# Nanobody design against a TnsA endonuclease N-terminal domain-containing protein

The target is a TnsA endonuclease N-terminal domain-containing protein from *Endozoicomonas montiporae*.

Target sequence: MGMHLATESPNEFNFAEFLEADSRVRGFISQPQTITYDLYQIGHQYTADFLVDFYIFKPTFYEIKPKGFEMSEEEEDKFYEIEKTFNDMDFNFILVTGDYIEKGLV

Starting nanobody, numbered sequentially along the chain: EVQLLESGGGLVQPGGSLRLSCAASGRTKLLKNYGWFRQAPGKGREFVATILVNDGIAYYGDSVKGRFTISRDNSKNTAYLQMNSLRAEDTAVYYCAAVRPYPFGATRPEQYAYWGQGTQVTVSS

In silico complex, binder last:
């Protein structure tokens, strides 16, 4: 029996089920630690949807977005700064949309 | 939107080398994987190589391991495929692809959201 997580959407539930089945995944948690990042010289807090621990890859933080999600320029800048913040701590950051999860393309 | 433009294809003798480039433009900040695929006439697209932007970890198809090297320059949003020891069976149209996959490896064409127009590589004596 795999770990049961409180998820906020069907896409997050589907992603968690995929992680449970993947042999490369050592473990994962939902709602991992909050970080701070700067956007336009203003400090912000951010919490990813998942932190995934792998046997051979860097620990990776995931943001799950709904199918058809479209990013504004400000959102693009936001997630770019978030990614840089995680990369500076030697973590990966990946944003995944629901259409990829639904098709099993993750 | 992201556009990919391949270059560097051409005609080369067996045993020769070519270097393909794939320049990404548009909304490139969050691209996470570059891949190379190839398609010979009458065949499906064959996985050649993929590279994880953040880790620099690369995966190769069995037919090209040891001969081809994928790399990327994140400051230029460009991926490269160095092809050495070329053989007649490497003749194909080579396609660059890009996407935001997680690190389980993106070896299937369906995993890629953006595709270039292709560049012809012909290996013949």
């Amino acid at each position: 029996m795999g770990m049961h997580l409180a998820t906020e959407s069907p896409n997050e539930f589907n992603f968690a089920e995929f992680l449970e089945a993947d042999s490369r995944v050592r473990g994962f948690i939902s709602q991992p630690q909050t970080i701070t990042y700067d956007l336009y010289q203003i400090g912000h807090q951010y919490t990813a949807d998942f932190l995934v621990d792998f046997y051979i890859f860097k620990p990776t933080f995931y943001e799950i977005k709904p199918k058809g999600f479209e990013m504004s320029e400000e959102e693009e800048d936001k997630f770019y700064e978030i990614e840089k913040t995680f990369n500076d701590m030697d973590f990966n950051f990946i944003l995944v949309t629901g259409d990829y999860i639904e098709k099993g393309l993750v | 939107e992201v556009q990919l433009l391949e270059s560097g294809g051409g005609l080369v003798q067996p045993g020769g080398s070519l270097r393909l480039s794939c320049a990404a433009s548009g909304r490139t900040k969050l691209l996470k994987n570059y891949g190379w695929f190839r398609q010979a006439p009458g065949k499906g697209r064959e996985f050649v190589a993929t590279i994880l932007v953040n880790d620099g970890i690369a995966y190769y198809g069995d037919s090209v391991k040891g001969r081809f090297t994928i790399s990327r320059d994140n400051s230029k949003n460009t991926a490269y495929l160095q092809m050495n020891s070329l053989r007649a069976e490497d003749t194909a149209v080579y396609y660059c692809a890009a996407v935001r996959p997680y690190p389980f490896g993106a070896t299937r064409p369906e995993q890629y959201a953006y595709w270039g127009q292709g560049t012809q590589v012909t290996v013949s004596s």

Every structure and binding effect described here is predicted by computation, not measured.

## p.Lys29Gly

The starting nanobody is the first template, the best design so far against which a variant is compared. Its Lys29, in CDR1, packs against the target's Glu76 and Tyr80 and forms a salt bridge with Asp77. With glycine here, predicted binding is weaker, and the template stays.

The variant has no reliable placement on the target. Glycine probably gives up both a charge suited to this acidic helix and a hydrocarbon stem that can lie against it.

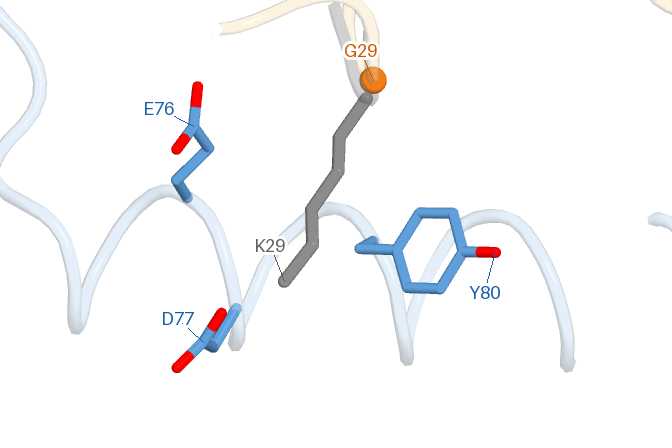
The p.Lys29Gly variant is overlaid on the earlier pose near target Glu76, Asp77 and Tyr80, with the old side chain gray, the new one orange and target residues blue. Here and below, any dashes link polar atoms that lie close in one sampled model; some don't hold up in repeat predictions, and the text doesn't count them.

## p.Arg100Gln/p.Phe104Tyr

In CDR3, Arg100 has no stable target contact, while Phe104 rests on the target's Phe54. The double variant is predicted to bind better and becomes the template.

Gln100 also lacks a lasting partner. Tyr104 packs against target Phe54, Phe57 and Ile94, hydrogen-bonds to Thr60 and Asn92, and bonds through its backbone to Arg24. A ring with a hydroxyl plausibly suits this mixed nonpolar and polar surface, although the two mutations are not tested separately.

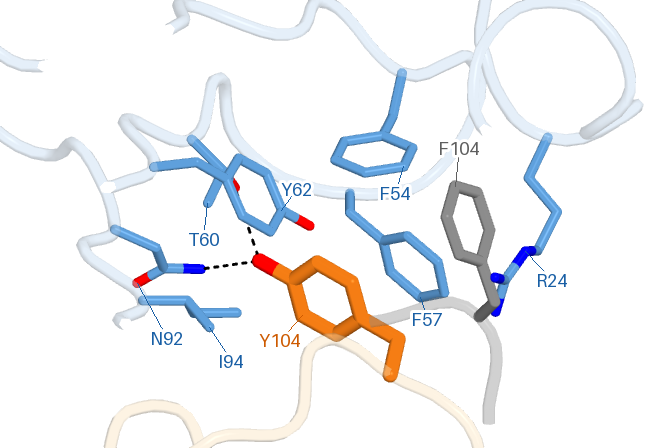
The p.Phe104Tyr mutation is shown with target Arg24, Phe54, Phe57, Thr60, Asn92 and Ile94.

## p.Tyr59Phe

Tyr59, in CDR2, lies against the target's Phe57. Removing its hydroxyl leaves predicted binding about the same, so the mutation is not kept.

Phe59 touches target Ile56 as well as Phe57. Binder Leu52 and Asp55 gain contacts with target Phe57 and Lys58, respectively, while binder Val99 and Pro101 lose target Tyr100. The hydroxyl appears dispensable.

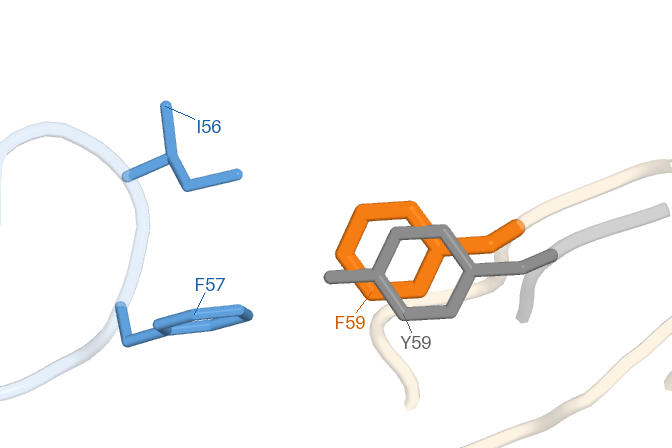
The p.Tyr59Phe mutation is shown beside target Ile56 and Phe57.

## p.Ile57Ser/p.Val99Gln

Binder Ile57, in CDR2, packs on target Phe57, and Val99, in CDR3, on target Tyr100. With both made polar, the nanobody is much less likely to bind, by the model. The template is retained.

No dependable complex emerges. Each mutation takes a branched hydrocarbon away from an aromatic ring, so either could be responsible.

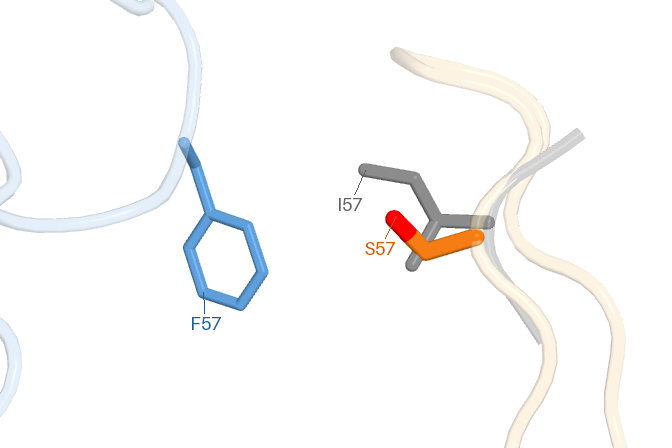
The p.Ile57Ser mutation is overlaid on the earlier pose next to target Phe57.

## p.Gly105Ser/p.Tyr112Met

These CDR3 residues only graze the target, Gly105 at Arg24 and Tyr112 at Tyr100. The variant is predicted to bind worse and is set aside.

The replacements graze the same partners. Elsewhere, binder Leu30 loses target Glu76, Pro101 loses target Tyr100, and the Tyr104 backbone loses its bond to target Arg24. The local contacts do not explain the result; a change in loop shape might.

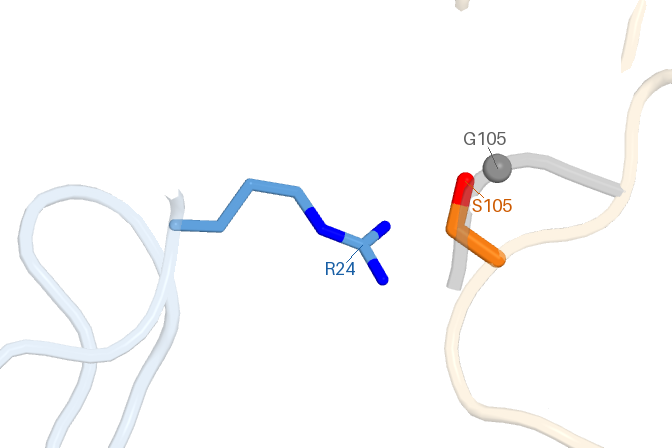
The p.Gly105Ser mutation is shown near target Arg24.

## p.Lys29His/p.Tyr104Glu

Binder Lys29 pairs with target Asp77, while Tyr104 packs on target Phe54, Phe57 and Ile94 and hydrogen-bonds nearby. Predicted binding is far weaker with histidine and glutamate in their places, and neither is carried forward.

The binding geometry becomes uncertain. Histidine is shorter than lysine and mostly neutral, and glutamate brings a charge to a largely nonpolar patch. Both are plausible causes.

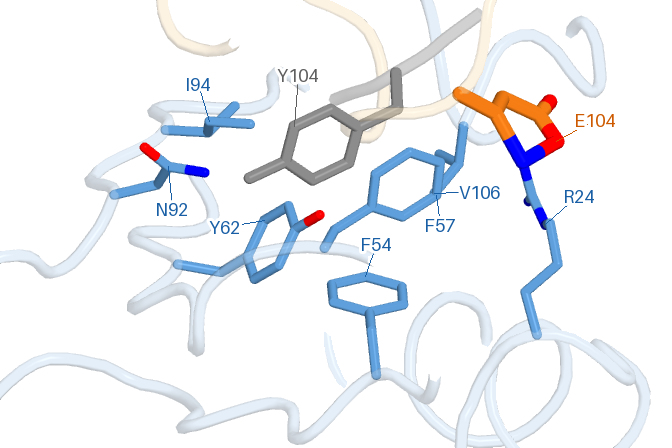
The p.Tyr104Glu mutation is shown among target Arg24, Phe54, Phe57, Tyr62 and Ile94.

## p.Arg27Gly

Arg27, in CDR1, hydrogen-bonds to the backbone of target Met71 and Ser72, and both packs and forms a salt bridge with Glu76. The glycine variant is predicted to bind more weakly, leaving the template unchanged.

It cannot be positioned with confidence. The likely loss is arginine's long, positive side chain, which can donate hydrogen bonds to exposed carbonyls just before the target helix.

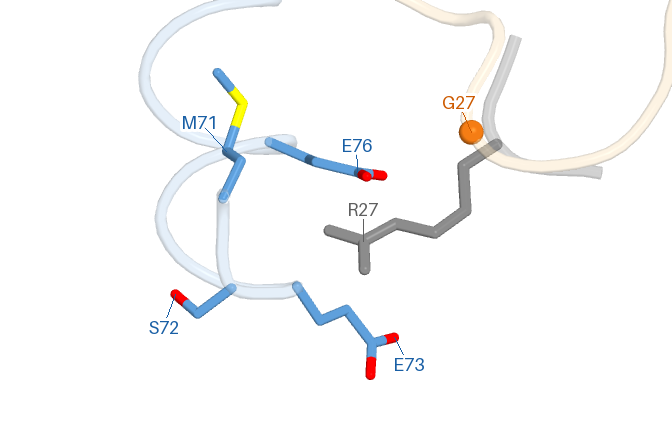
The p.Arg27Gly mutation is shown with target Met71, Ser72, Glu73 and Glu76.

## p.Ile57Ser/p.Tyr104Trp

Binder Ile57 and Tyr104 both touch target Phe57. The tyrosine also packs on target Phe54 and Ile94 and bonds to Arg24, Thr60 and Asn92. This variant is more likely to bind, by the model, and is adopted as the template.

Ser57 has no persistent contact, and Trp104 packs on target Arg24 and Phe57 without tyrosine's hydrogen bonds. CDR1 adjusts too. The backbones of Thr28 and Lys29 now bond to target Glu76, and Arg27 packs on Ser72. Meanwhile Arg27 loses its salt bridge, Leu30 leaves target Glu76, and Lys32 loses a bond to the backbone of target Phe93.

The larger ring may compensate for the missing bonds, but neither mutation is isolated. Since Ser57 is tolerated here, p.Val99Gln becomes the likelier cause of the earlier loss.

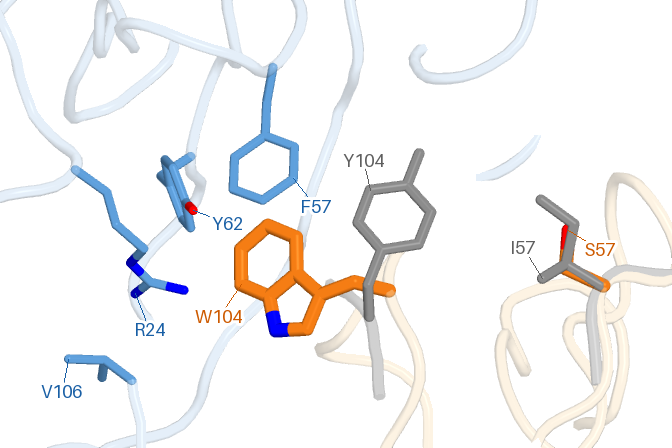
The p.Tyr104Trp and p.Ile57Ser mutations are shown near target Arg24, Phe57, Tyr62 and Val106, with the old binder overlaid on the new pose.

## p.Thr28Asn/p.Leu30Ser

In CDR1, Thr28 bonds through its backbone to target Glu76, and Leu30 packs against target Met71, Phe79 and Glu83. The variant is predicted to bind much worse and is dropped.

No trustworthy pose is found. Asparagine could in principle keep a backbone bond, whereas serine cannot replace leucine's nonpolar bulk. That points toward position 30 without proving it.

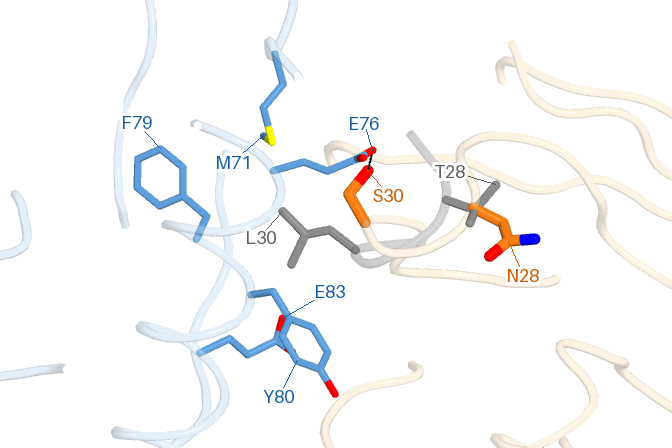
The p.Leu30Ser and p.Thr28Asn mutations are shown with target Met71, Glu76, Phe79, Tyr80 and Glu83.

## p.Arg27Asn/p.Lys32Asn

Arg27 bonds to the backbone of target Met71 and Ser72 and lies along Ser72, Glu73 and Glu76. Lys32, also in CDR1, forms a salt bridge with target Glu83. With asparagine at both positions, predicted binding is much weaker, so the template stands.

The variant's placement is unresolved. Short, neutral amides probably lack the reach and charge for this acidic surface, though each one's share is unknown.

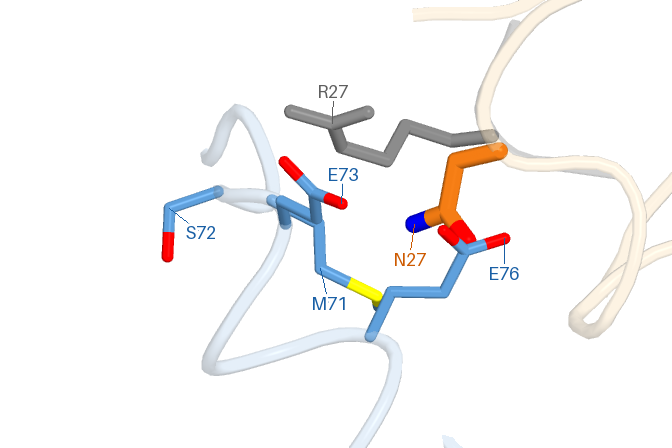
The p.Arg27Asn mutation is overlaid on the earlier pose by target Met71, Ser72, Glu73 and Glu76.

## p.Lys29Arg/p.Pro103Ala

Lys29 packs on target Glu76 and Tyr80, bonds to Glu76 through its backbone and pairs with Asp77. Pro103, in CDR3, rests on target Ile94. By the model, this variant is far less likely to bind, and it is not kept.

No convincing complex forms. Arginine preserves the charge but has a broader tip, and alanine frees a backbone that proline restrains. Either change could disturb the fit.

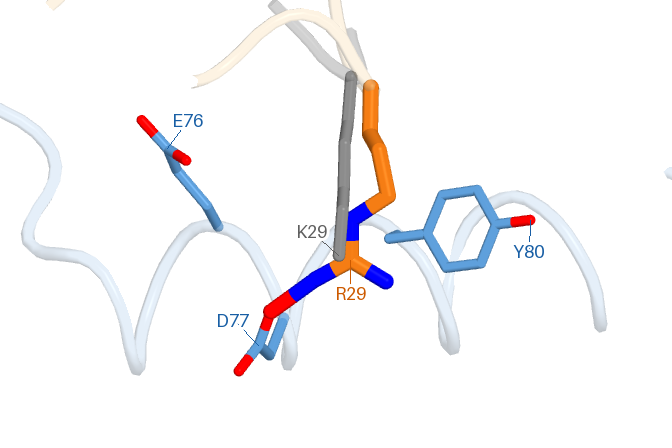
The p.Lys29Arg mutation is shown with target Glu76, Asp77 and Tyr80.

## p.Lys29Arg/p.Tyr112Gly

The same mutation of Lys29, the partner of target Asp77, now accompanies one at Tyr112, which only brushes target Tyr100. The pair is predicted to bind far more weakly, and the template remains.

Again the pose is uncertain. Suspicion falls on Arg29, which both variants share, but it is never tested alone, and glycine at 112 could loosen CDR3.

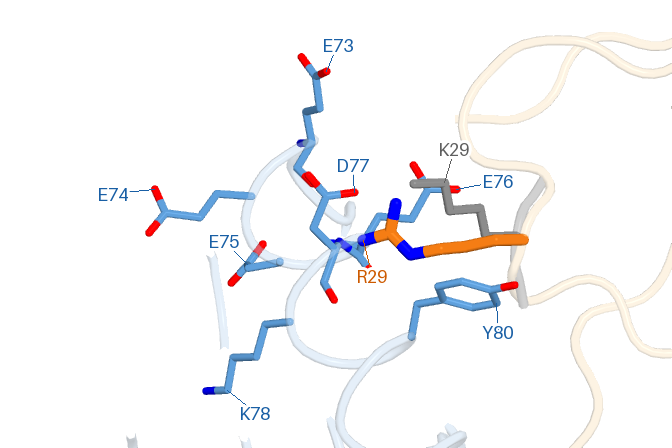
The p.Lys29Arg mutation is overlaid on the earlier pose along target Glu73 to Lys78 and Tyr80.

## p.Pro101Val

Pro101, in CDR3, packs against the target's Tyr100. With valine here, the nanobody is predicted to bind much more tightly, and this variant becomes the template.

Val101 keeps that contact and adds target Val96. Its neighbor, binder Gln100, now hydrogen-bonds to the backbone of target Leu95. Valine is compact, nonpolar and favors an extended backbone, so it probably helps the loop settle along this target strand. This time the gain belongs to a single mutation.

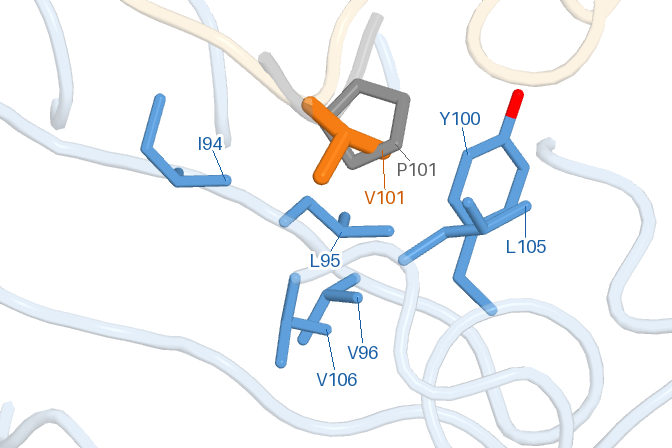
The p.Pro101Val mutation is shown with target Ile94, Leu95, Val96 and Tyr100.

## p.Lys29Glu

Lys29 still lies against target Glu76 and Tyr80 and pairs with Asp77. Reversing its charge makes predicted binding far weaker, so lysine stays.

The variant has no well-defined pose. Glutamate would likely be repelled by the target's Glu76 and Asp77, in addition to losing the salt bridge.

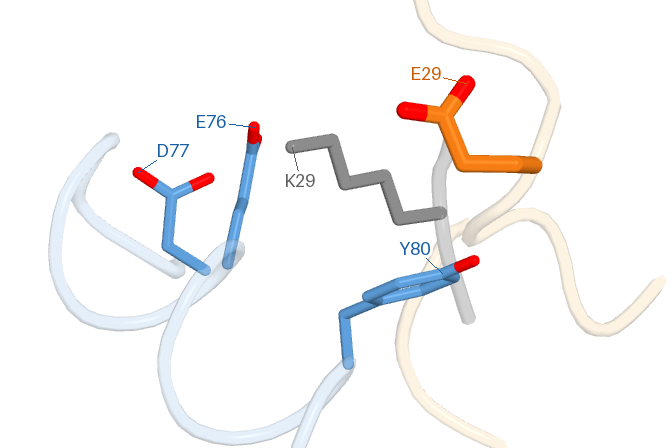
The p.Lys29Glu mutation is shown beside target Glu76, Asp77 and Tyr80.

## p.Pro103Ala

In the current template, Pro103 packs on target Asn92 and Ile94. The alanine variant is predicted to bind far worse and is discarded.

Ala103 only skims Ile94. Binder Tyr102 loses target Tyr100, although Lys32 regains its bond to the backbone of target Phe93. Proline seems to supply both packing and loop shape. This mutation may therefore account for the earlier p.Lys29Arg/p.Pro103Ala result, which weakens the case against arginine.

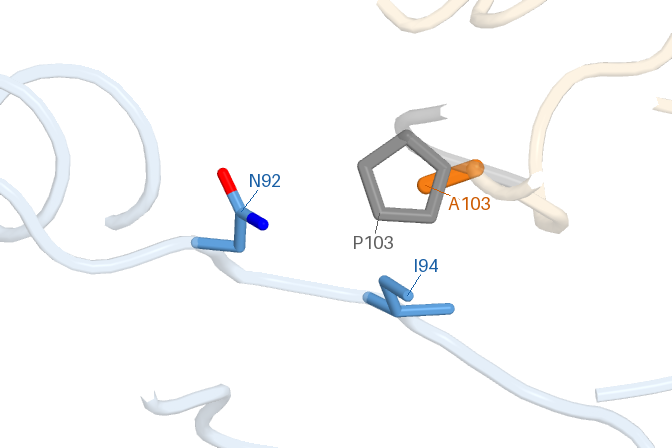
The p.Pro103Ala mutation is shown with target Asn92 and Ile94.

## p.Val101Phe/p.Trp104Phe

Val101 touches target Val96 and Tyr100, and Trp104 now lies on target Phe54 and Phe57. With phenylalanine at both sites, the nanobody is much less likely to bind, by the model. The template is unchanged.

Phe101 occupies a different site, against target Phe79, Glu83, Phe93, Ile94 and Leu95, while Phe104 touches Phe57 and Ile94. Binder Leu30 trades target Glu83 for Glu76, and Glu110 gains target Leu105. However, Val99 leaves target Tyr100, and Gln100 loses its bond to target Leu95.

The bulky ring at 101 may pull the loop off its strand contacts, though the smaller ring at 104 could contribute. A residue can touch more of the target without improving the design.

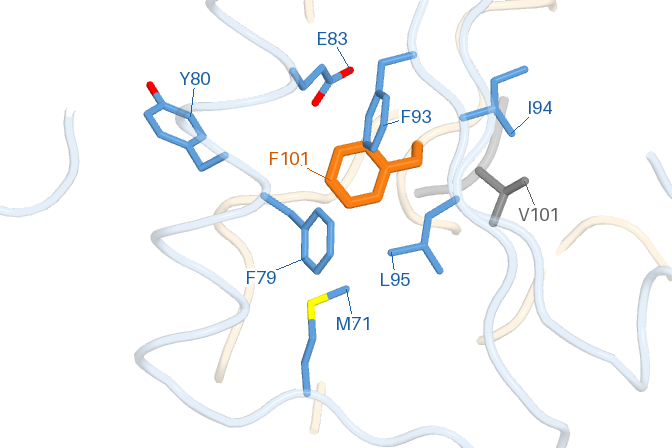
The p.Val101Phe mutation is shown with target Phe79, Glu83, Phe93, Ile94 and Leu95, with the old binder overlaid on the new pose.

## p.Tyr102Phe

Tyr102, in CDR3, packs on target Tyr100 and Leu105 and hydrogen-bonds to the Leu105 backbone. Without the hydroxyl, predicted binding is weaker, and tyrosine is retained.

Phe102 keeps the packing and adds target Val106, but the hydrogen bond is gone. Unlike the hydroxyl at position 59, this one has a bonding partner, which probably explains the difference.

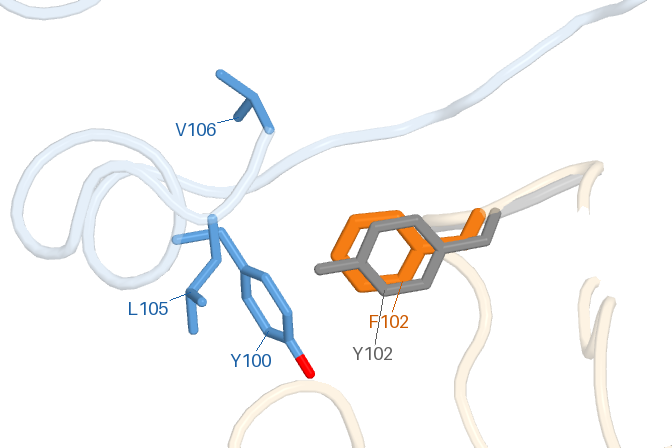
The p.Tyr102Phe mutation is shown with target Tyr100, Leu105 and Val106.

## The final design

The best design carries p.Ile57Ser/p.Arg100Gln/p.Pro101Val/p.Phe104Trp. It is predicted to bind far better than the starting nanobody, and its interface is modelled with confidence.

Final sequence: EVQLLESGGGLVQPGGSLRLSCAASGRTKLLKNYGWFRQAPGKGREFVATILVNDGSAYYGDSVKGRFTISRDNSKNTAYLQMNSLRAEDTAVYYCAAVQVYPWGATRPEQYAYWGQGTQVTVSS

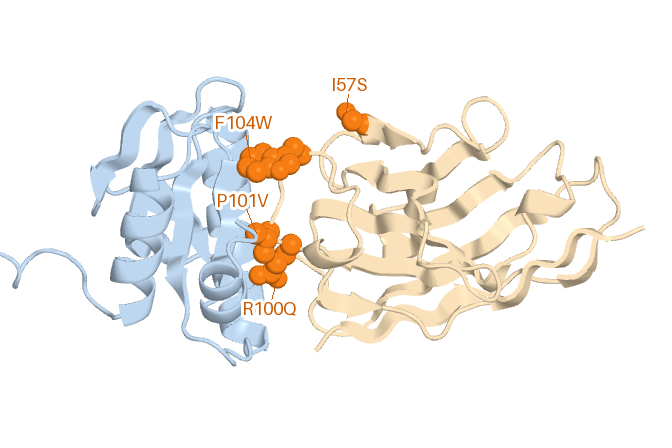
The whole final complex is shown with the target pale blue, the binder pale orange and the side chains that differ from the start as orange spheres.

## What the target wants from a binder

The predictions favor a long-reaching, positively charged CDR1 against the target's acidic helix. Arg27 bonds to the backbone of target Met71, Lys29 pairs with Asp77, and Lys32 pairs with Glu83. Between them, nonpolar Leu30 covers target Met71, Phe79 and Tyr80. The evidence is most direct for positions 27 and 29, which are each mutated alone.

In CDR3, they favor compact nonpolar residues at 99 and 101, against target Tyr100 and Val96, with Gln100 bonding to the backbone of target Leu95. Position 102 prefers tyrosine with its hydroxyl, and 103 prefers proline over target Asn92 and Ile94. A large aromatic residue at 104 suits target Phe54 and Phe57. CDR2 appears more tolerant, accepting serine at 57 and phenylalanine at 59.

The predictions argue against glycine at 27 or 29, a negative charge at 29, alanine at 103 and phenylalanine at 102. Less certainly, since these changes come only in pairs, they disfavor polar residues at 30 or 99, loss of the charge at 32, a bulky ring at 101 and an acid at 104.